The target is a MoaD family protein from a Candidatus Bathyarchaeota archaeon. Its binding site runs across a patch of strands, the neighboring loops and helical residues, and the C-terminal tail.

Target sequence: MLKVQVKAFARIKDVLGSEVELEIHEDMTVGDLLNELIKKYGDAFKRQIFNPETGKLQSYVRILLNGRDIDFLNGLETRLNNGDVLALFPPIAGG

Starting binder, an 88-residue miniprotein: MPVIVRVLALEEDKNAIITLVVSLVHDGDSRLHELKIPKGTSGAKVVEFQGRKVTLELFYVSDEPYRVRVSSDEFEGLDRTFLVKVYN

This is the structural model for those sequences.
């Protein structure tokens, strides 16, 4: 089992709190972690991350692993390691 | 390749500290940078990205939204301004 920290901002923080630690399996990816968060927090979390019409990640949601955007890693297929920090940012223009 | 600037967060915490979170993206890499200032103040921070200096500025005025400026003399054409609301 590995430990991963999830940091959440803005309206995602309203659902998860600012920081939560999860224990994960060694073969899990960022996408798998998001699914675990959906199982735990339900549709309230899912709607912050995924577009309900397409089922795909919202294009202005940013997901950073240890300060790097996962678009420069392997996207949702990026593998997680013990002690990783995943930061979740909704679109800032949410006003 | 121009630097892409993404303002990811502007939030006030329970101690009246404003946190600006910015991601800088250039040449297939990205890095997260933060600026923290007391509410009701303006502030600036020089950060380093790919060995070059980038200035992050947050201008508090009495009105919302706040003004965020990201600029550098070491990246050609990098001078971006954003109007951003604080998330409470």
């Amino acid at each position: 089992m590995l430990k991963v920290q999830v940091k959440a901002f803005a309206r995602i923080k309203d659902v998860l709190g600012s920081e939560v630690e999860l224990e994960i399996h060694e073969d899990m990816t960022v996408g798998d972690l998001l699914n675990e968060l959906i199982k735990k927090y339900g549709d309230a979390f899912k709607r912050q991350i995924f577009n309900p019409e397409t089922g795909k990640l919202q294009s202005y949601v940013r997901i950073l692993l240890n300060g790097r955007d996962i678009d420069f890693l392997n996207g949702l297929e990026t593998r997680l390691n013990n002690g990783d920090v995943l930061a979740l940012f909704p679109p800032i223009a949410g006003g | 390749m121009p630097v892409i600037v993404r303002v990811l967060a502007l939030e006030e915490d329970k101690n009246a500290i404003i946190t600006l979170v910015v991601s800088l993206v250039h040449d297939g890499d990205s890095r997260l940078h933060e600026l923290k200032i007391p509410k009701g103040t303006s502030g600036a921070k020089v950060v380093e990205f790919q060995g070059r200096k980038v200035t992050l500025e947050l201008f508090y005025v009495s009105d919302e939204p706040y003004r965020v400026r990201v600029s550098s003399d070491e990246f050609e054409g990098l001078d971006r301004t954003f109007l951003v609301k604080v998330y409470n």

On the target, F9, L64, F72, F89 and I92 offer hydrophobic surface, while K13, D14, R62, R68 and D69 supply charges. The binder meets them mostly with strand residues. Every structure and outcome here is computed, and none has been measured. Each round mutates the running best and is compared with it.

Round 1 is A9S+S30F+V84Y. The binder's A9 rests against target F9 and F89, S30 touches F72 and hydrogen-bonds to the D69 backbone, and V84 meets I92. The variant comes out far behind in the prediction, with no reliable bound structure. Phenylalanine cannot make serine's side-chain hydrogen bond, but any of these mutations could be responsible.

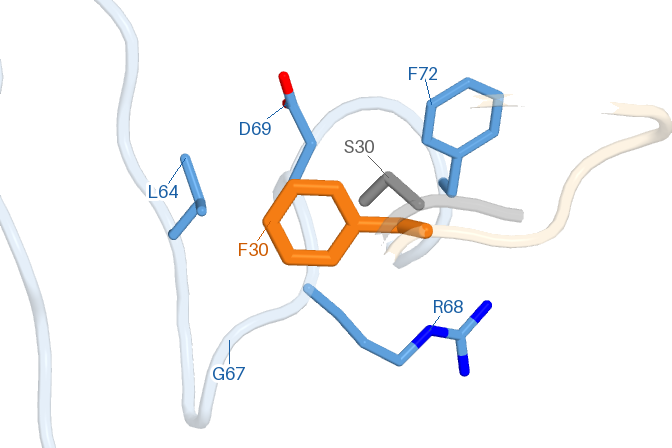
S30F overlaid on the earlier pose near target D69 and F72, with the old side chain gray, the new one orange and target residues blue. Each close-up shows one of several predicted models, with close polar atoms joined by dashes; a bond that most other predictions lack is treated as absent in the text.

Round 2 tries E11S+R31L+Y87F. Binder E11 lies against target F9, hydrogen-bonds to the A10 backbone and forms a salt bridge with K13. Binder R31 sits against the like-charged target R68, and Y87 touches A10 and hydrogen-bonds to D14. The result is a large predicted loss, and the binder's placement becomes uncertain. Removing both a carboxylate and a hydroxyl may cost more than relieving the arginine repulsion could return.

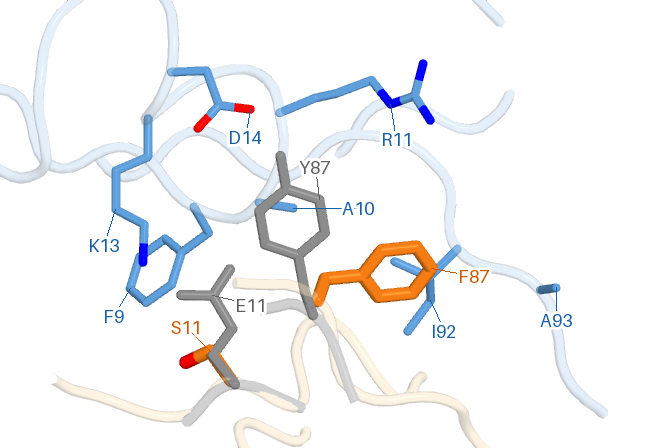
Y87F and E11S with target F9, A10, K13 and D14.

Round 3, A9V+E11N, changes the binder's alanine beside target F9 and F89 and its glutamate paired with K13. This is expected to hurt badly, and no dependable pose emerges. Valine may crowd the rings, while asparagine is shorter than glutamate and lacks its charge.

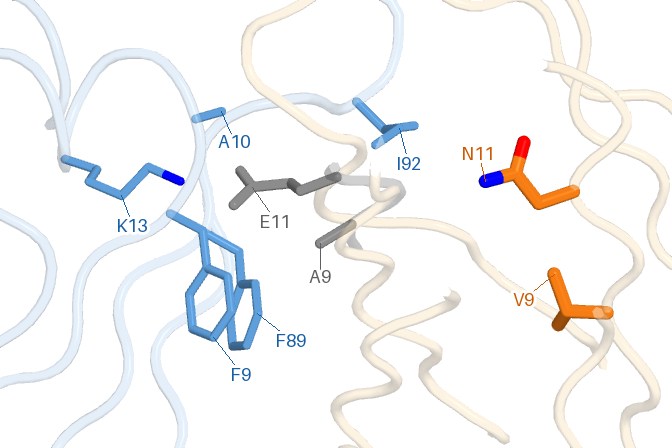
E11N and A9V overlaid on the earlier pose, near target F9, K13 and F89.

Round 4 makes P65R, at a binder strand position with no lasting target contact. It is computed to be unfavorable and leaves the docking uncertain. The contacts do not explain why.

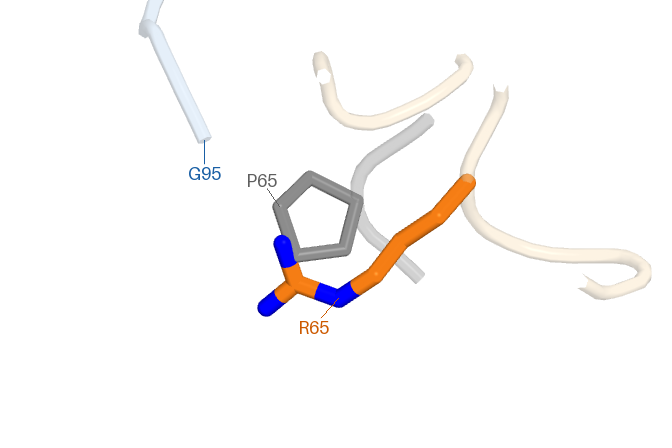
P65R with target G95.

Round 5 combines A9N+S23D. Binder A9 touches target F9 and F89, whereas S23 has no regular partner. The pair is predicted to be very damaging, with no trustworthy complex. A polar amide probably suits the aromatic surface poorly, though the added negative charge could also contribute.

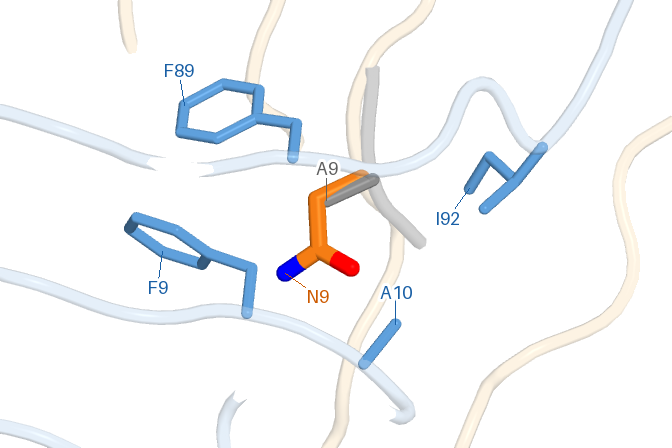
A9N beside target F9 and F89.

Round 6 is R67K, on a binder strand residue that makes no consistent contact with the target. It is predicted to be tolerated, ranking about level, and is not kept. The lysine finds no partner either, as might be expected when the charge is preserved outside the interface.

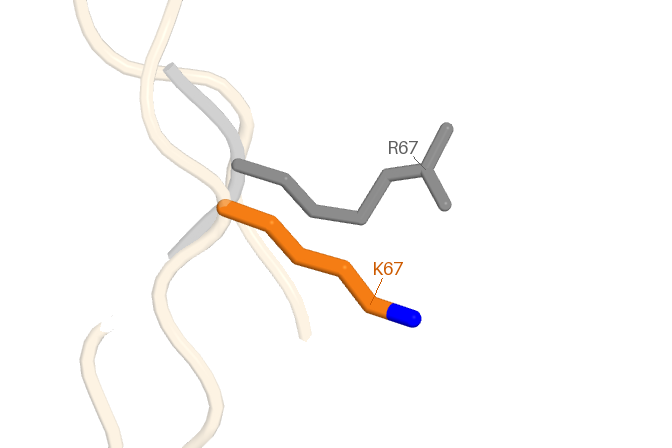
R67K, with no target residue near enough to draw.

Round 7 brings R6Q+E11L+D29L. All three binder residues make salt bridges: R6 with target D69, E11 with K13, and D29 with R68. R6 also lies against the like-charged target R62. The prediction puts this variant far behind and cannot place it with confidence. The neutral replacements give up those charge pairs, a plausible cause, although their individual shares are unknown.

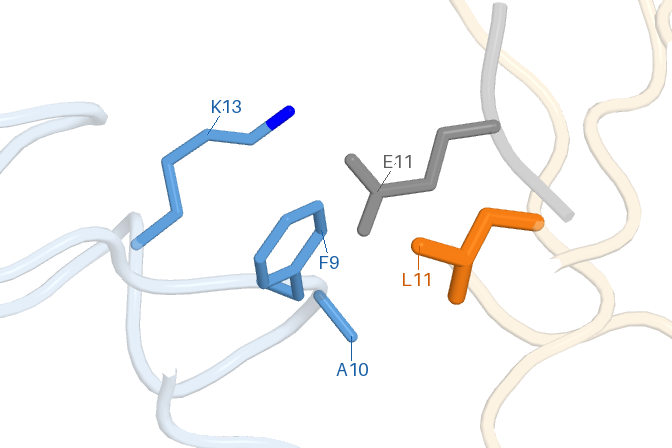
E11L near target F9, A10 and K13.

Round 8 tests L8I alone. The binder's L8 nestles among target R62, L64 and F89. Despite the conservative chemistry, the predicted loss is large, and no clear binding mode remains. Isoleucine has the same volume but branches closer to the backbone, so this spot probably depends on leucine's shape.

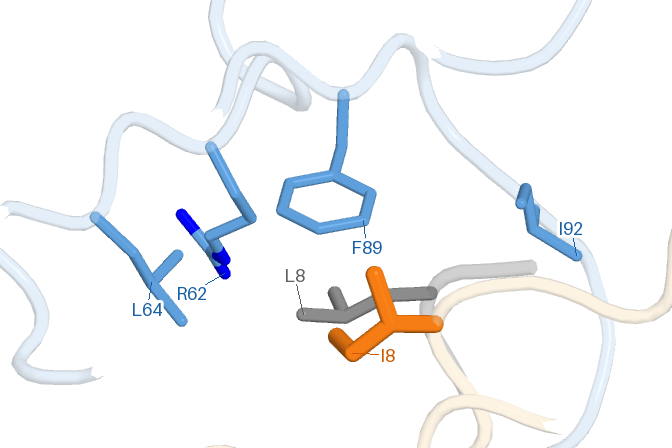
L8I among target R62, L64 and F89.

Round 9 makes the same swap elsewhere, L32I. Binder L32 leans on target L64 and F89, and its backbone hydrogen-bonds to the backbone of G67. The mutation is expected to hurt. Isoleucine keeps that bond and touches L64 and G67, but no longer reaches F89. Losing the ring contact is the likely cost.

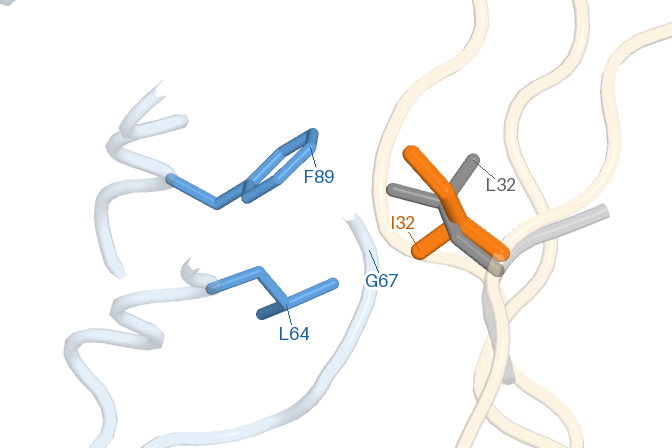
L32I with target L64, G67 and F89.

Round 10 is A9F+L32K+V84N, at binder residues that cover target F9 and F89, L64 and F89, and I92, respectively. It is computed to be strongly unfavorable, without a credible pose. The phenylalanine may be too large, and lysine and asparagine bring polar groups to greasy surfaces. The effects cannot be separated.

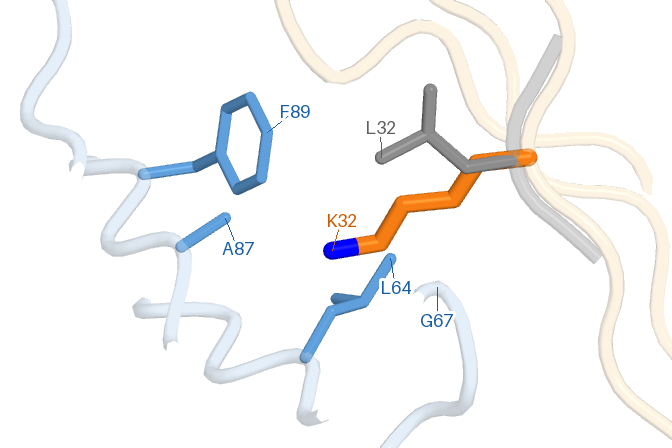
L32K overlaid on the earlier pose, near target L64, G67 and F89.

Round 11 tries Y87R. This binder loop tyrosine touches target A10 and hydrogen-bonds to D14. Arginine comes out behind in the prediction, and the complex is no longer well defined. It could in principle pair with the aspartate, but a flexible, charged chain seems a poor substitute for the ring and hydroxyl, perhaps also because the target's R11 is nearby.

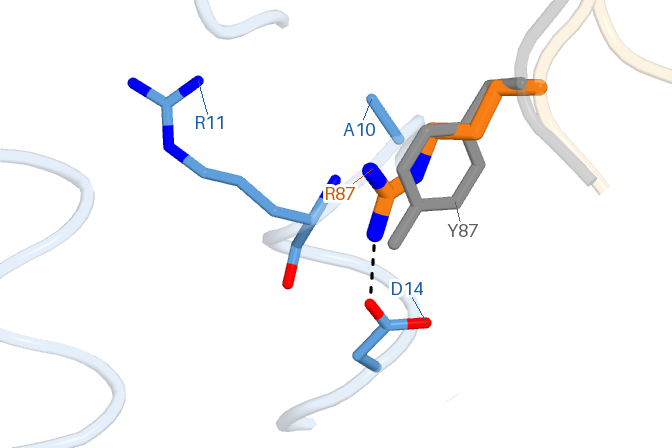
Y87R near target A10, R11 and D14.

Round 12 applies L8F+E11Y+Y87G. Binder L8 contacts target R62, L64 and F89, E11 engages F9, A10 and K13, and Y87 meets A10 and D14. A heavy predicted loss follows, with no convincing docked arrangement. Rings replacing the leucine and glutamate may not fit, and glycine leaves no side chain for D14.

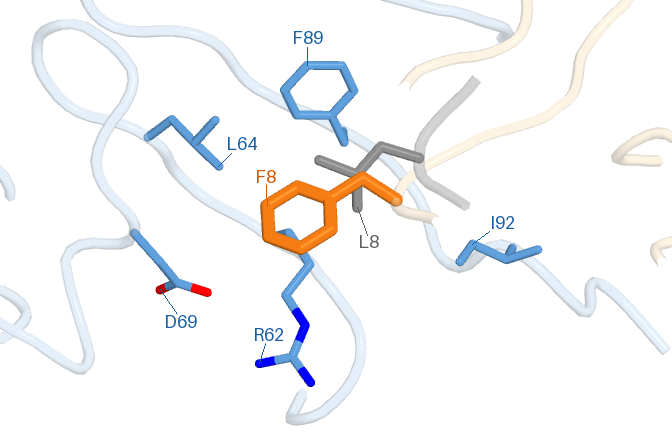
L8F among target R62, L64 and F89.

Round 13 is A9I by itself, at the binder alanine facing target F9 and F89. It is predicted to be damaging, and the pose is unresolved. Since isoleucine is hydrophobic too, limited room is the likelier explanation. That fits the variants carrying valine, asparagine, phenylalanine and even the slightly larger serine here, though each had other mutations.

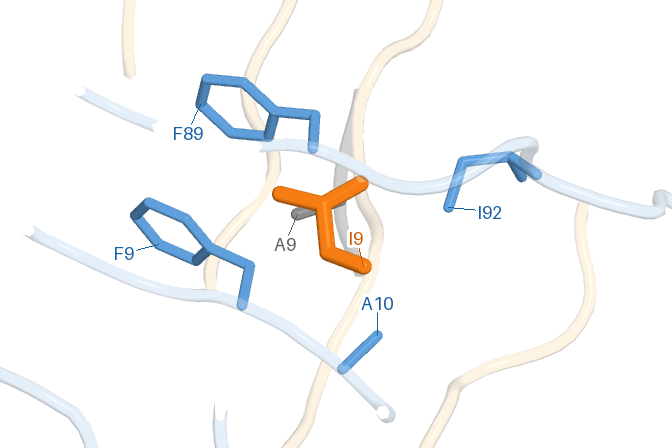
A9I beside target F9 and F89.

Round 14 combines M1S+D29E+A44S. Binder D29 has a salt bridge to target R68, while M1 and A44 have no persistent contacts. The combination is a predicted gain and becomes the running best. E29 loses the salt bridge and only grazes target F72, and neither serine engages the target. These contacts do not account for the gain, but they suggest that this bridge is dispensable.

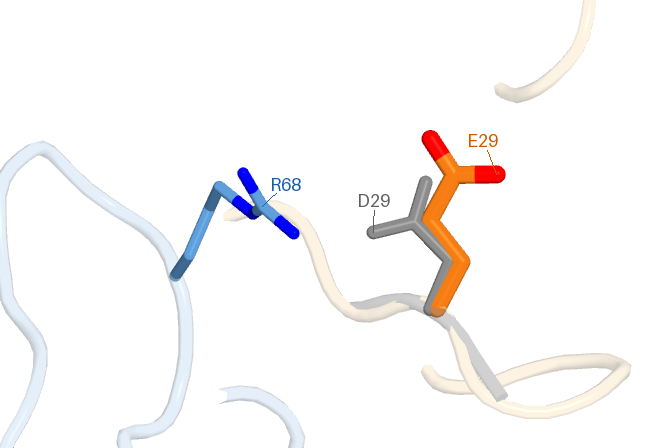
D29E with target R68.

Round 15 makes E11R, at the binder glutamate that touches target F9, hydrogen-bonds to the A10 backbone and pairs with K13. The reversal is expected to hurt severely, and the binder has no reliable placement. Arginine would bring positive charge toward the lysine and cannot accept hydrogen bonds as a carboxylate does. Serine, asparagine, leucine and tyrosine also lack the negative charge, so a need for it fits every variant tried here.

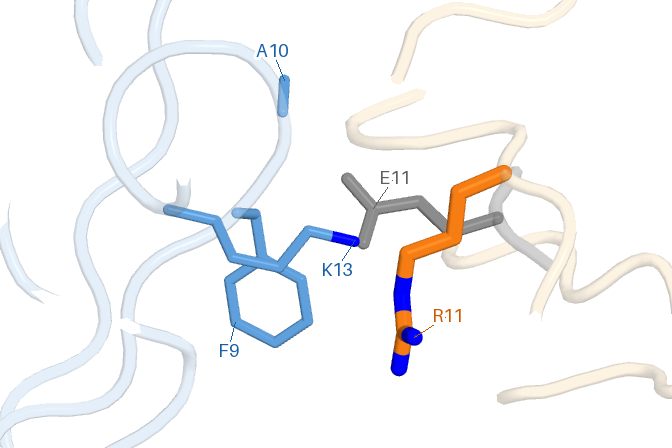
E11R near target F9, A10 and K13.

Round 16 pairs V25I+P65R. Binder V25 touches target F72, and P65 has no stable contact. This variant comes out ahead in the prediction, so both mutations are carried forward. I25 still meets F72, perhaps covering it better with its extra carbon, while R65 stays unengaged. P65R alone was a predicted loss in round 4, but the background has changed since then, so the credit cannot be given firmly to V25I.

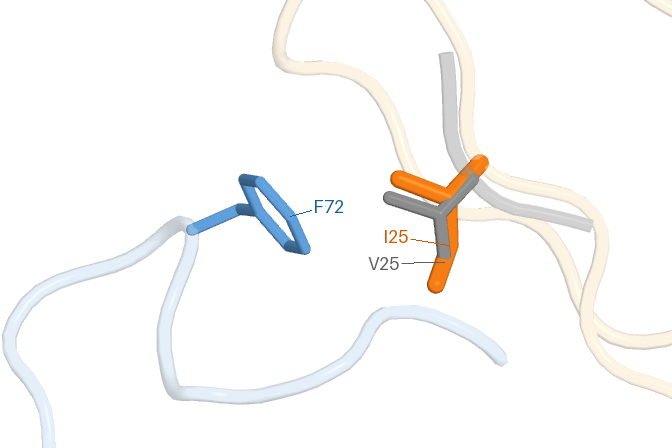
V25I beside target F72.

Round 17 is V21Y. In the running best, this binder strand valine contacts target F9 and F89. Tyrosine is computed to be strongly favorable and joins the running best. It has the same partners, so the likely benefit is a broad ring covering those phenylalanines more fully than valine can. The same rings face the binder's A9, where extra bulk was a predicted loss, so the available room seems to depend on the direction of approach.

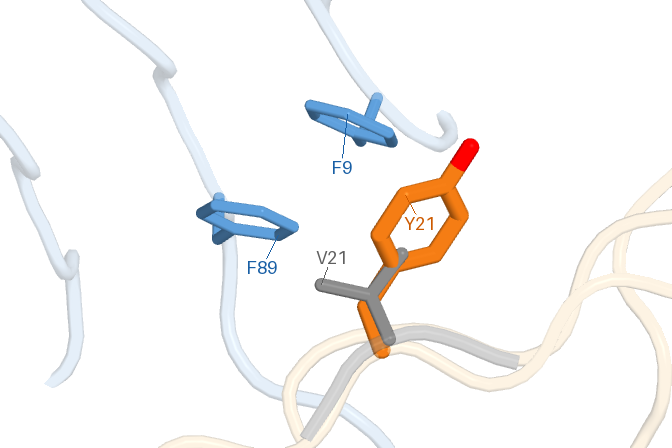
V21Y with target F9 and F89.

Round 18 tries L32V+K85A. Binder L32 touches target L64, G67 and F89 and shares a backbone hydrogen bond with G67, while K85 just brushes A93. The outcome is a predicted loss. V32 retains everything except F89, and A85 makes no lasting contact. The lysine change may matter, but the echo of L32I suggests that side chains branching near the backbone fall short of the ring.

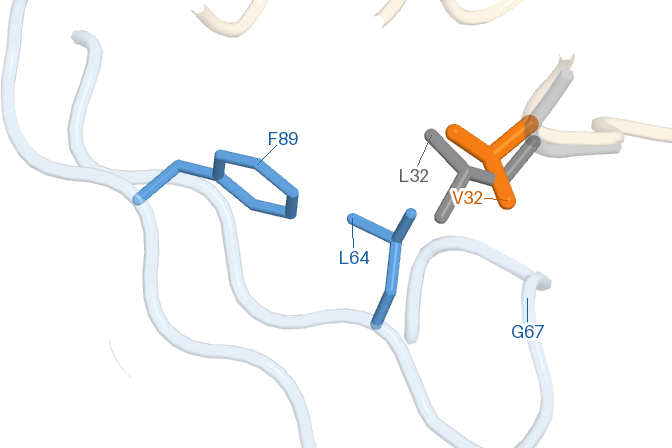
L32V with target L64, G67 and F89.

Round 19 is R6G+Y21W+L83M. Binder R6 lies against target R62 and bridges to D69, Y21 covers F9 and F89, and L83 skims G94 and G95. The set comes out behind in the prediction. Tryptophan still contacts both phenylalanines, but the binder's G6 and M83 have no regular partners. The missing salt bridge, or glycine's poor fit in a strand, could be the cause, so tryptophan's own effect remains open.

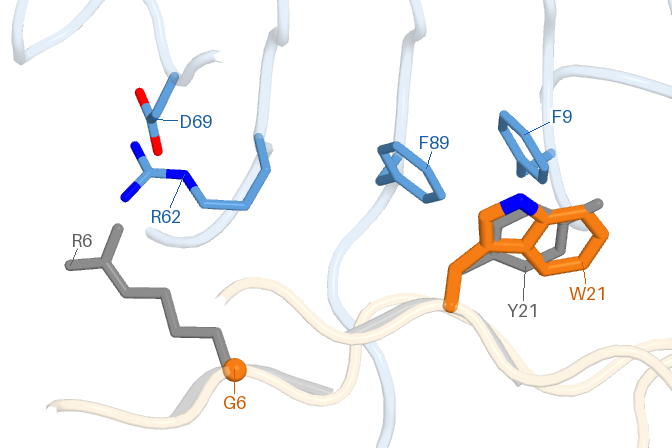
Y21W and R6G near target F9, R62, D69 and F89.

The overall best is the round 17 design, carrying M1S+V21Y+V25I+D29E+A44S+P65R. It comes out far ahead of the start in the prediction, with a confidently modelled interface.

Final sequence: SPVIVRVLALEEDKNAIITLYVSLIHDGESRLHELKIPKGTSGSKVVEFQGRKVTLELFYVSDERYRVRVSSDEFEGLDRTFLVKVYN

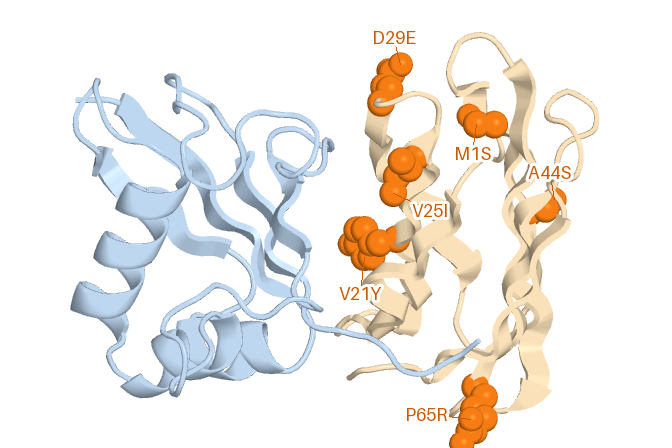
The final complex, with the target pale blue, the binder pale orange and the side chains that differ from the start as orange spheres.

The predictions favor a closely fitted hydrophobic center around the target's F9, L64 and F89. On the binder, that means leucine at 8 and 32, a small alanine at 9, and tyrosine at 21, the clearest single gain. The backbone of binder residue 32 bonds to target G67. At the margins, the best design sets I25 and S30 against target F72 and V7 against I92, though none was tested alone.

Around that center, the predictions favor binder E11 for the target's K13 and A10 backbone, and binder Y87 for D14. Binder R6, paired with target D69, seems worth keeping, although it was only changed alongside other residues. The salt bridge to target R68 appears optional. What the predictions disfavor is extra bulk at binder position 9, branching near the backbone at 8 or 32, arginine at 87, and removing or reversing the negative charge at 11.